Side-chain replacements in an antibody Fv directed at a bacterial toxin

A tyrosine stood out from a helix of the target, a bacterial toxin, in a site that combined hydrophobic and acidic helical residues with arginines on neighbouring loops. A series of antibody Fv variants was compared at this site. All structures and effects were computed rather than measured, with each outcome drawn from a comparison of modelled interfaces.

Target sequence: MKKLIVSPPARADLREIWDYIAGDSLNAADTLSETFYEKFELLRATPEAGRQRSDLKSSLRSFPVGRYVIFYRVSDGAIEIVRVLHGARDVDSLFG

Starting Fv: VH: EVTLKESGPALVKPTQTLTLTCTFSGFSLTTSYIGVGWIRQPPGKALEWLANIDSEDVKDYNPSLKNRLTISKDTSKNQVVLTMTNMDPVDTATYYCARAGLFRTDVWGQGTMVTVSS VL: DIQMTQSPSSLSASVGDRVTITCLASEDILVFLAWYQQKPGKAPKLLIYAADNLESGVPSRFSGSGSGTDYTLTISSLQPEDFATYYCQQNFADPDTFGGGTKVEIK

Backbone model:
Amino acid sequence: MKKLIVSPPARADLREIWDYIAGDSLNAADTLSETFYEKFELLRATPEAGRQRSDLKSSLRSFPVGRYVIFYRVSDGAIEIVRVLHGARDVDSLFG
Amino acid sequence: EVTLKESGPALVKPTQTLTLTCTFSGFSLTTSYIGVGWIRQPPGKALEWLANIDSEDVKDYNPSLKNRLTISKDTSKNQVVLTMTNMDPVDTATYYCARAGLFRTDVWGQGTMVTVSS
Amino acid sequence: DIQMTQSPSSLSASVGDRVTITCLASEDILVFLAWYQQKPGKAPKLLIYAADNLESGVPSRFSGSGSGTDYTLTISSLQPEDFATYYCQQNFADPDTFGGGTKVEIK
Repeated sequence: MKKLIVSPPARADLREIWDYIAGDSLNAADTLSETFYEKFELLRATPEAGRQRSDLKSSLRSFPVGRYVIFYRVSDGAIEIVRVLHGARDVDSLFG
Repeated sequence: EVTLKESGPALVKPTQTLTLTCTFSGFSLTTSYIGVGWIRQPPGKALEWLANIDSEDVKDYNPSLKNRLTISKDTSKNQVVLTMTNMDPVDTATYYCARAGLFRTDVWGQGTMVTVSS
Repeated sequence: DIQMTQSPSSLSASVGDRVTITCLASEDILVFLAWYQQKPGKAPKLLIYAADNLESGVPSRFSGSGSGTDYTLTISSLQPEDFATYYCQQNFADPDTFGGGTKVEIK
């Protein structure tokens, strides 16, 4: 089973999302947070579940959770969650 | 008090471009995840979301209409503008602008009726 | 797109009745569901957000519940001003989508 790594930028993304949503609903913030981690486990078990995003960066993949998109990469022995972003955001500049 | 008001023509001919302006007060587009969106409602029918723009100029469009819609903002005037090309009689509807957050569309304008006919 | 199936499409009720309206999403929307009230010639008015949170100024006879794909709006004791059309909306995934509406009429 591959290791799951949540990068420092992705952890910051998750915190920001939770803080913003929790201002309106703790239940929705917790539910969405639990769902993100559920999907991280899905991606660890099935790394090819997300869409290839070599248009943004080599080896990058994306997986949607509602309006949010999980960006991750697969390496030998690990799944790394790189970012969790709102899907309408222009991501081209974020990945260079 | 948060208010939004739609303005634009009441009558548009087929093939013409519709331009609607939303003028709002009581808030500014400076808060993350707060935006102004457009929703329409044909007479006697359900609501249909059209587009949204937020404080970071992130724009989002209904995919079924994406090639016909343009949304922009003028922060100095507290205005959001929707442009819809190639109008057709099926586009006859009341058009609303509204403040939108993550969970809800909490403040709506009164709506403006746009009729598309020859 | 996430489809929202709202039922019933209309109902007749008397003042004082308990009214229940349901909304089914075609996929999990994680409680990202809002309820709106609309009277003829007026803009929709937000009632409930995030499935069960009452918007400020909305009477406590309105309540929402549900999770996953199944959501319910309840009016515990119908009042004369509650005769209107009610819409659900998911705002979990783009595009936002609305239910077809439930018209609540006087019996």

Residues are numbered sequentially along each chain, not by an antibody scheme. Binder residues carry the label VH or VL, and all others belong to the toxin. In the starting model, VH lay against toxin Tyr20, Ile21 and Asp24 and reached the loop bearing Ala88 and Arg89. VL covered the helical surface from Asp24 to Thr35 and the segment from Val65 to Arg67. Each design made one replacement in the working design, meaning the best variant up to that point.

The first design, VH Tyr33→Phe, caused a large decrease in predicted affinity. The tyrosine, in CDR-H1, had rested against toxin Tyr20 and made a backbone hydrogen bond with it. Phenylalanine keeps the ring and lacks only the hydroxyl, which suggests that the polar tip mattered. The variant could not be placed reliably on the toxin, however, so no particular contact could be blamed. The tyrosine was retained.

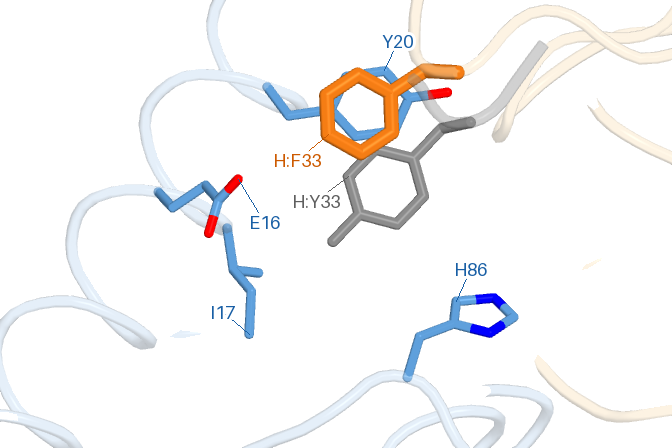
VH Tyr33→Phe beside toxin Glu16, Ile17, Tyr20 and His86, with the old side chain in gray, the new one in orange and the target's residues in blue. In every panel, a dashed line is a polar contact in that particular model; the text follows the consensus of the predictions, so the two can differ.

At the adjacent position, VH Ser32→Phe also lowered predicted affinity sharply. The serine had only grazed toxin Tyr20, and with phenylalanine the model gave no trustworthy arrangement of the complex. A bulky, rigid ring may have been hard to accommodate here, although there were no contacts to confirm it. The starting Fv remained the working design.

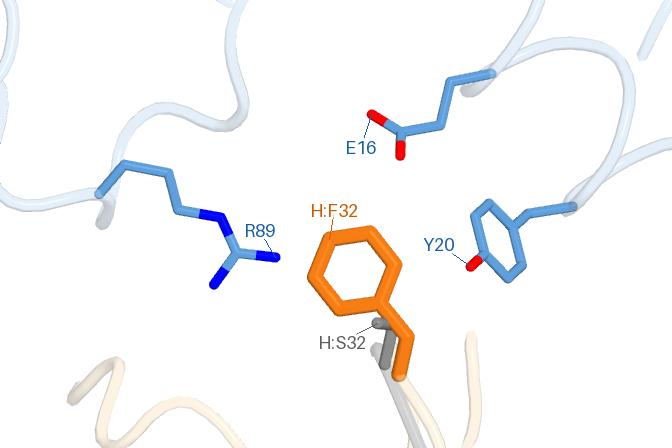
VH Ser32→Phe, shown with toxin Glu16, Tyr20 and Arg89.

With VH Ser32→Lys, predicted affinity increased greatly. In place of the serine's marginal contact with Tyr20, the lysine formed a salt bridge with toxin Glu16. Lysine carries a positive charge at the end of a long, flexible chain and can reach a carboxylate that serine cannot. Since phenylalanine had added size without benefit, the gain probably came from charge and reach together. This variant became the working design.

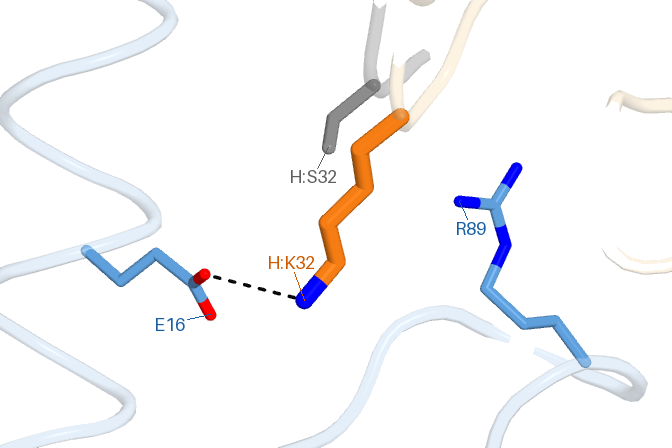
VH Ser32→Lys, shown with toxin Glu16 and Arg89.

In CDR-H3, VH Gly101→Asp produced another large increase in predicted affinity. Glycine had made no lasting contact with the toxin, whereas aspartate lay against Tyr20 and formed a hydrogen bond with it. A carboxylate is a good acceptor for a tyrosine hydroxyl, which offered a plausible explanation. Packing also appeared elsewhere, between VH Phe103 and Tyr20, VH Val58 and Gly87, and VL Phe32 and Ala28, so the whole Fv may have settled more closely. The aspartate was carried forward alongside VH Lys32.

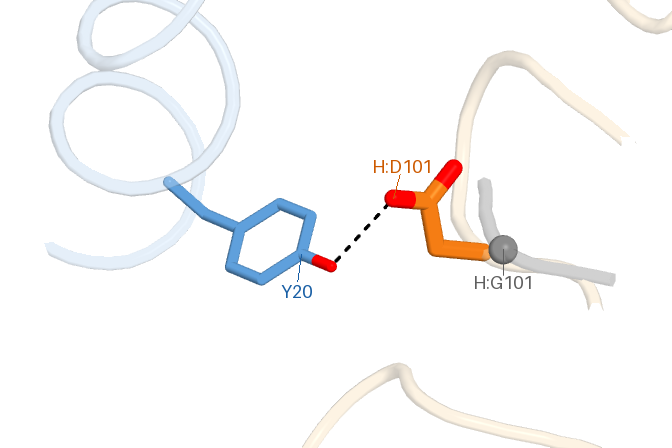
VH Gly101→Asp next to toxin Tyr20.

The CDR-L3 replacement VL Asp94→Val left predicted affinity essentially unchanged. The aspartate had both leaned on toxin Arg67 and formed a salt bridge with it; valine preserved the packing but gave up the charge pair. That bridge seemed dispensable, perhaps because VL Asp96 also paired with Arg67. An exposed salt bridge often contributes little, since both partners must shed water to form it. The replacement was not adopted.

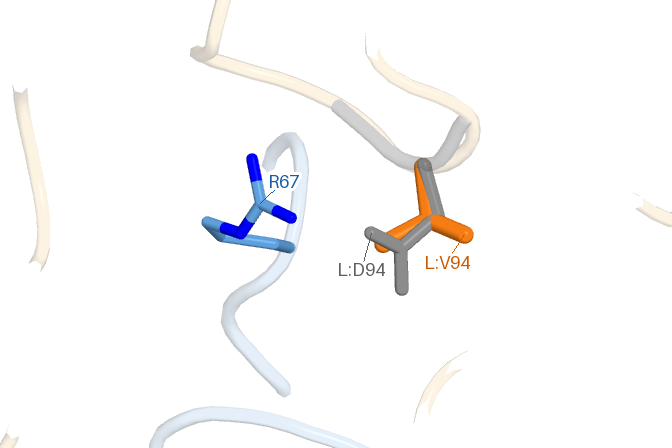
VL Asp94→Val next to toxin Arg67.

Predicted affinity fell steeply with VH Arg104→Glu. This CDR-H3 arginine had formed a salt bridge with toxin Asp24, and the glutamate found no stable partner. In addition, VH Asp101 now lay close to the like charge of Asp24. The reversal thus appeared to remove an attraction and leave acidic groups facing one another without compensation. The working design kept its arginine.

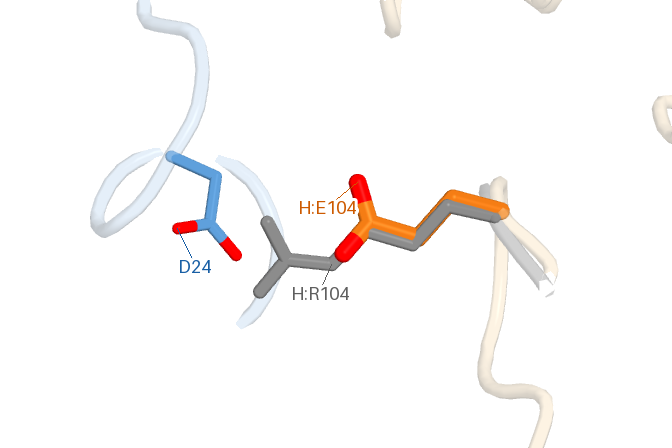
VH Arg104→Glu, shown with toxin Asp24.

The next design, VH Asp101→Leu, showed a large decrease in predicted affinity. Leucine lost both the hydrogen bond and the packing with toxin Tyr20 and made no persistent contact of its own. Packing was also lost between VH Lys32 and Glu16, VH Tyr33 and His86, and VH Val58 and Gly87. A new hydrogen bond from VH Tyr33 to Glu16 and contact between VH Phe103 and Ala28 evidently did not compensate. Aspartate had now outperformed both glycine and the similarly shaped leucine, which pointed to its polar group as the useful feature, and it stayed.

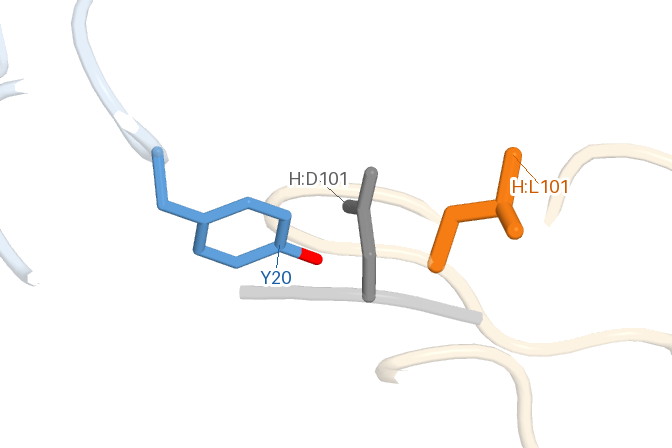
VH Asp101→Leu, shown with toxin Tyr20.

On the other chain, VL Phe92→Thr reduced predicted affinity by a wide margin. The phenylalanine, in CDR-L3, had covered toxin Val65 and Gly66 while its main chain formed a hydrogen bond with that of Arg67. Threonine kept this bond, which does not depend on a particular side chain, but lost the packing. Farther away, VH Asp101 lost its hydrogen bond to Tyr20, and VH Lys32 and VH Val58 no longer pressed against Glu16 and Gly87, respectively. A glycine leaves a flat stretch of backbone that a broad ring can cover, and threonine was probably too small to do so. Phenylalanine was retained.

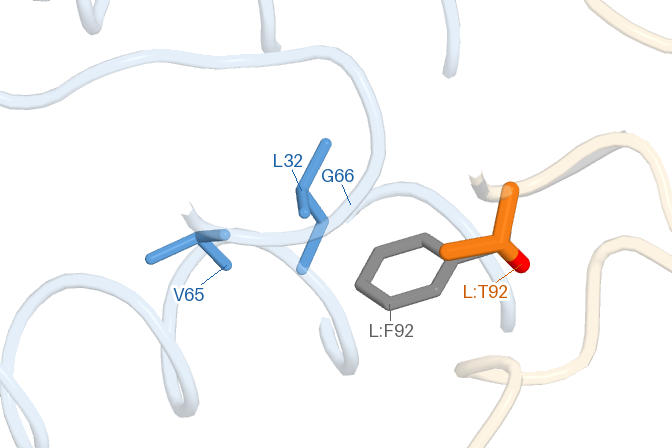
VL Phe92→Thr beside toxin Leu32, Val65 and Gly66.

VH Phe103→Leu increased predicted affinity, clearly though less than the earlier gains. The CDR-H3 phenylalanine had contacted toxin Tyr20, Ile21 and Asp24, and leucine kept only Ile21 and Asp24. Meanwhile VH Tyr33 gained a hydrogen bond to Glu16, VL Asn53 lost one to Ser25, and VH Asp101 came near the negative charge of Asp24. These mixed changes did not account neatly for the result, although a smaller aliphatic side chain may have fitted the helix more comfortably. The leucine entered the working design.

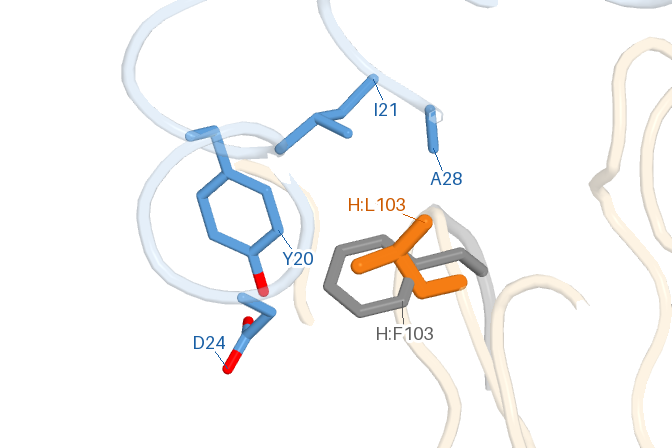
VH Phe103→Leu among toxin Tyr20, Ile21, Asp24 and Ala28.

No appreciable change in predicted affinity followed VL Asp94→Ile. Like valine before it, isoleucine lay against toxin Arg67 without a salt bridge. In CDR-H2, VH Asp54 gained a hydrogen bond to His86, VH Val58 met the same histidine, and VH Asp60 bonded to the backbone of Ala88. The bond from VH Tyr33 to Glu16 disappeared. Added contacts therefore did not guarantee a better design, and packing alone again seemed sufficient at VL position 94. The aspartate stayed.

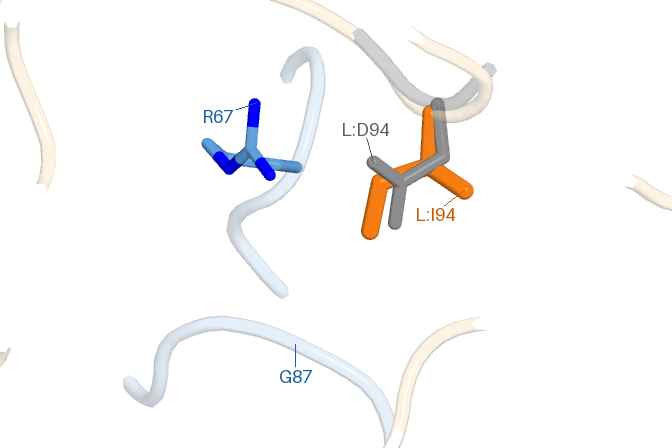
VL Asp94→Ile, shown with toxin Arg67 and Gly87.

Predicted affinity held about level with VH Asp60→Trp. The CDR-H2 aspartate had merely brushed toxin Gly87 and Ala88, and tryptophan established no consistent contact. A large ring helps only where there is a surface to bury it against, and this peripheral position apparently offered none. The working design was unaltered.

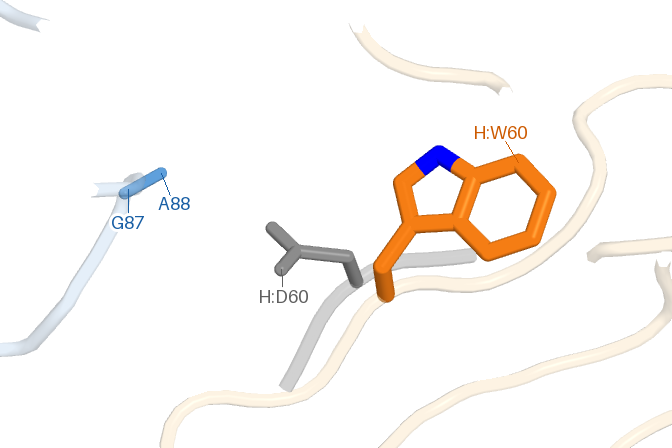
VH Asp60→Trp, shown with toxin Gly87 and Ala88.

The neighbouring replacement, VH Lys59→Tyr, made little difference to predicted affinity. Lysine and tyrosine alike were only just within reach of toxin Ala88, so neither charge nor ring seemed to have much to act on. The hydrogen bond from VH Tyr33 to Glu16 and the packing of VH Val58 against Ala88 were lost without evident cost. Lysine was kept.

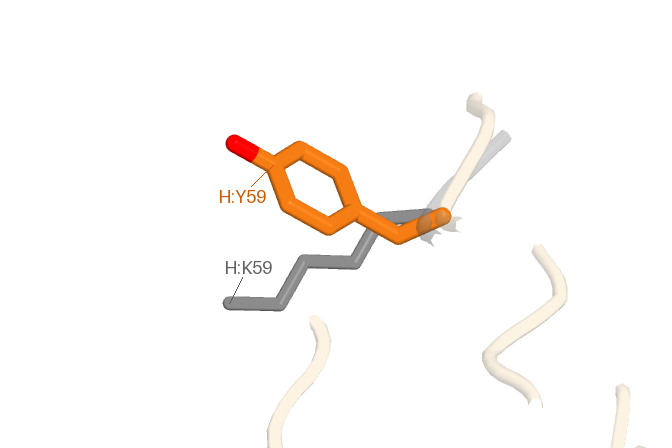
VH Lys59→Tyr, with no toxin residue close enough to be drawn.

Removing a side chain by VH Val58→Gly left predicted affinity much as it was. The CDR-H2 valine had lain along toxin Gly87, Ala88 and Arg89, whereas glycine retained only a faint contact with Arg89. The lost packing would have suggested a penalty, so the contacts did not explain this outcome; possibly contact with this loop was worth little. Valine remained in the working design.

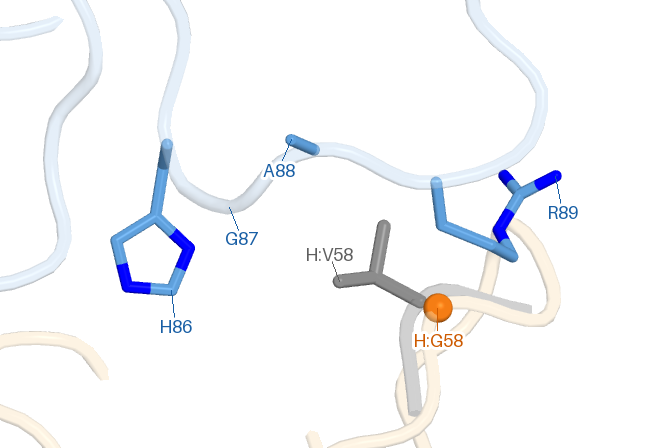
VH Val58→Gly beside toxin His86, Gly87, Ala88 and Arg89.

The design bearing VH Asp60→Leu roughly matched the working design in predicted affinity. Leucine skimmed toxin Gly87 and Ala88 just as aspartate had, while VH Tyr33 lost its bond to Glu16 and VH Val58 its packing against Ala88. Acidic, aromatic and aliphatic residues had all fared alike at VH position 60, consistent with a place on the rim of the interface. The replacement was set aside.

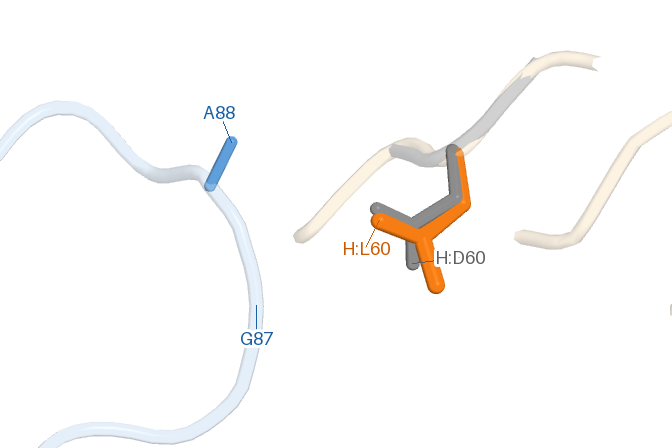
VH Asp60→Leu, shown with toxin Gly87 and Ala88.

With VH Leu103→Val, predicted affinity neither rose nor fell appreciably. Valine, although shorter, reached the same toxin residues, Ile21 and Asp24. This agreed with the inference that a modest aliphatic group sufficed here and suited the position better than a phenyl ring. Leucine was retained.

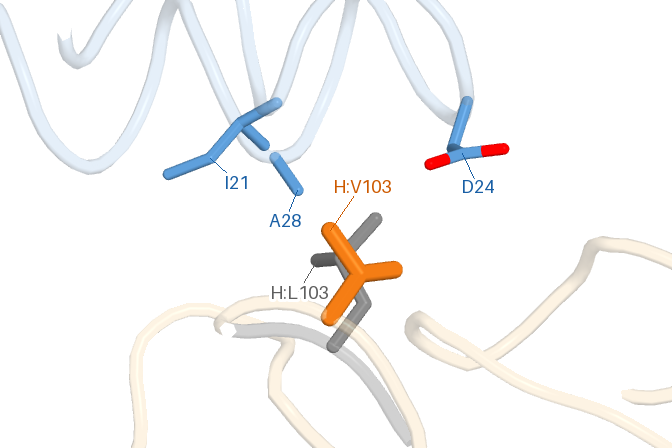
VH Leu103→Val beside toxin Ile21, Asp24 and Ala28.

The best design overall combined VH Ser32→Lys, VH Gly101→Asp and VH Phe103→Leu. Its predicted affinity was far higher than that of the starting Fv, and its interface was modelled with confidence.

Final Fv: VH: EVTLKESGPALVKPTQTLTLTCTFSGFSLTTKYIGVGWIRQPPGKALEWLANIDSEDVKDYNPSLKNRLTISKDTSKNQVVLTMTNMDPVDTATYYCARADLLRTDVWGQGTMVTVSS VL: DIQMTQSPSSLSASVGDRVTITCLASEDILVFLAWYQQKPGKAPKLLIYAADNLESGVPSRFSGSGSGTDYTLTISSLQPEDFATYYCQQNFADPDTFGGGTKVEIK

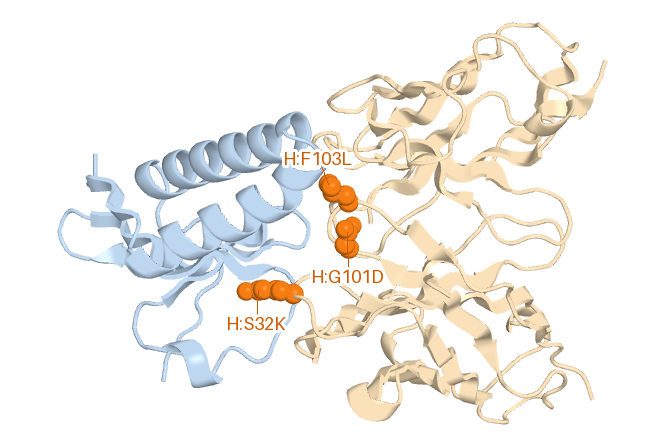
The whole final complex, with the toxin in pale blue, the Fv in pale orange and the side chains that differ from the start as orange spheres.

Taken together, the predictions favored a binder that matched the polar groups of the toxin helix around Tyr20. This meant lysine at VH position 32 for Glu16, aspartate at VH position 101 as a hydrogen-bond partner for Tyr20, and arginine at VH position 104 for Asp24. They also favored tyrosine at VH position 33 against Glu16, Tyr20 and His86, leucine or valine at VH position 103 against Ile21, and a broad ring at VL position 92 over Val65 and Gly66. Hydrophobic contacts from VH Leu102 and CDR-L1, and the salt bridges from VH Glu56 to Arg89 and VL Asp96 to Arg67, were present in the final model, but those residues were never varied.

VH positions 58 to 60 and VL position 94 tolerated every replacement tried, with no predicted gain. The choices the predictions weighed heavily against were phenylalanine at VH position 32 or 33, glycine or leucine at VH position 101, a negative charge at VH position 104, and a small polar residue in place of the ring of VL Phe92.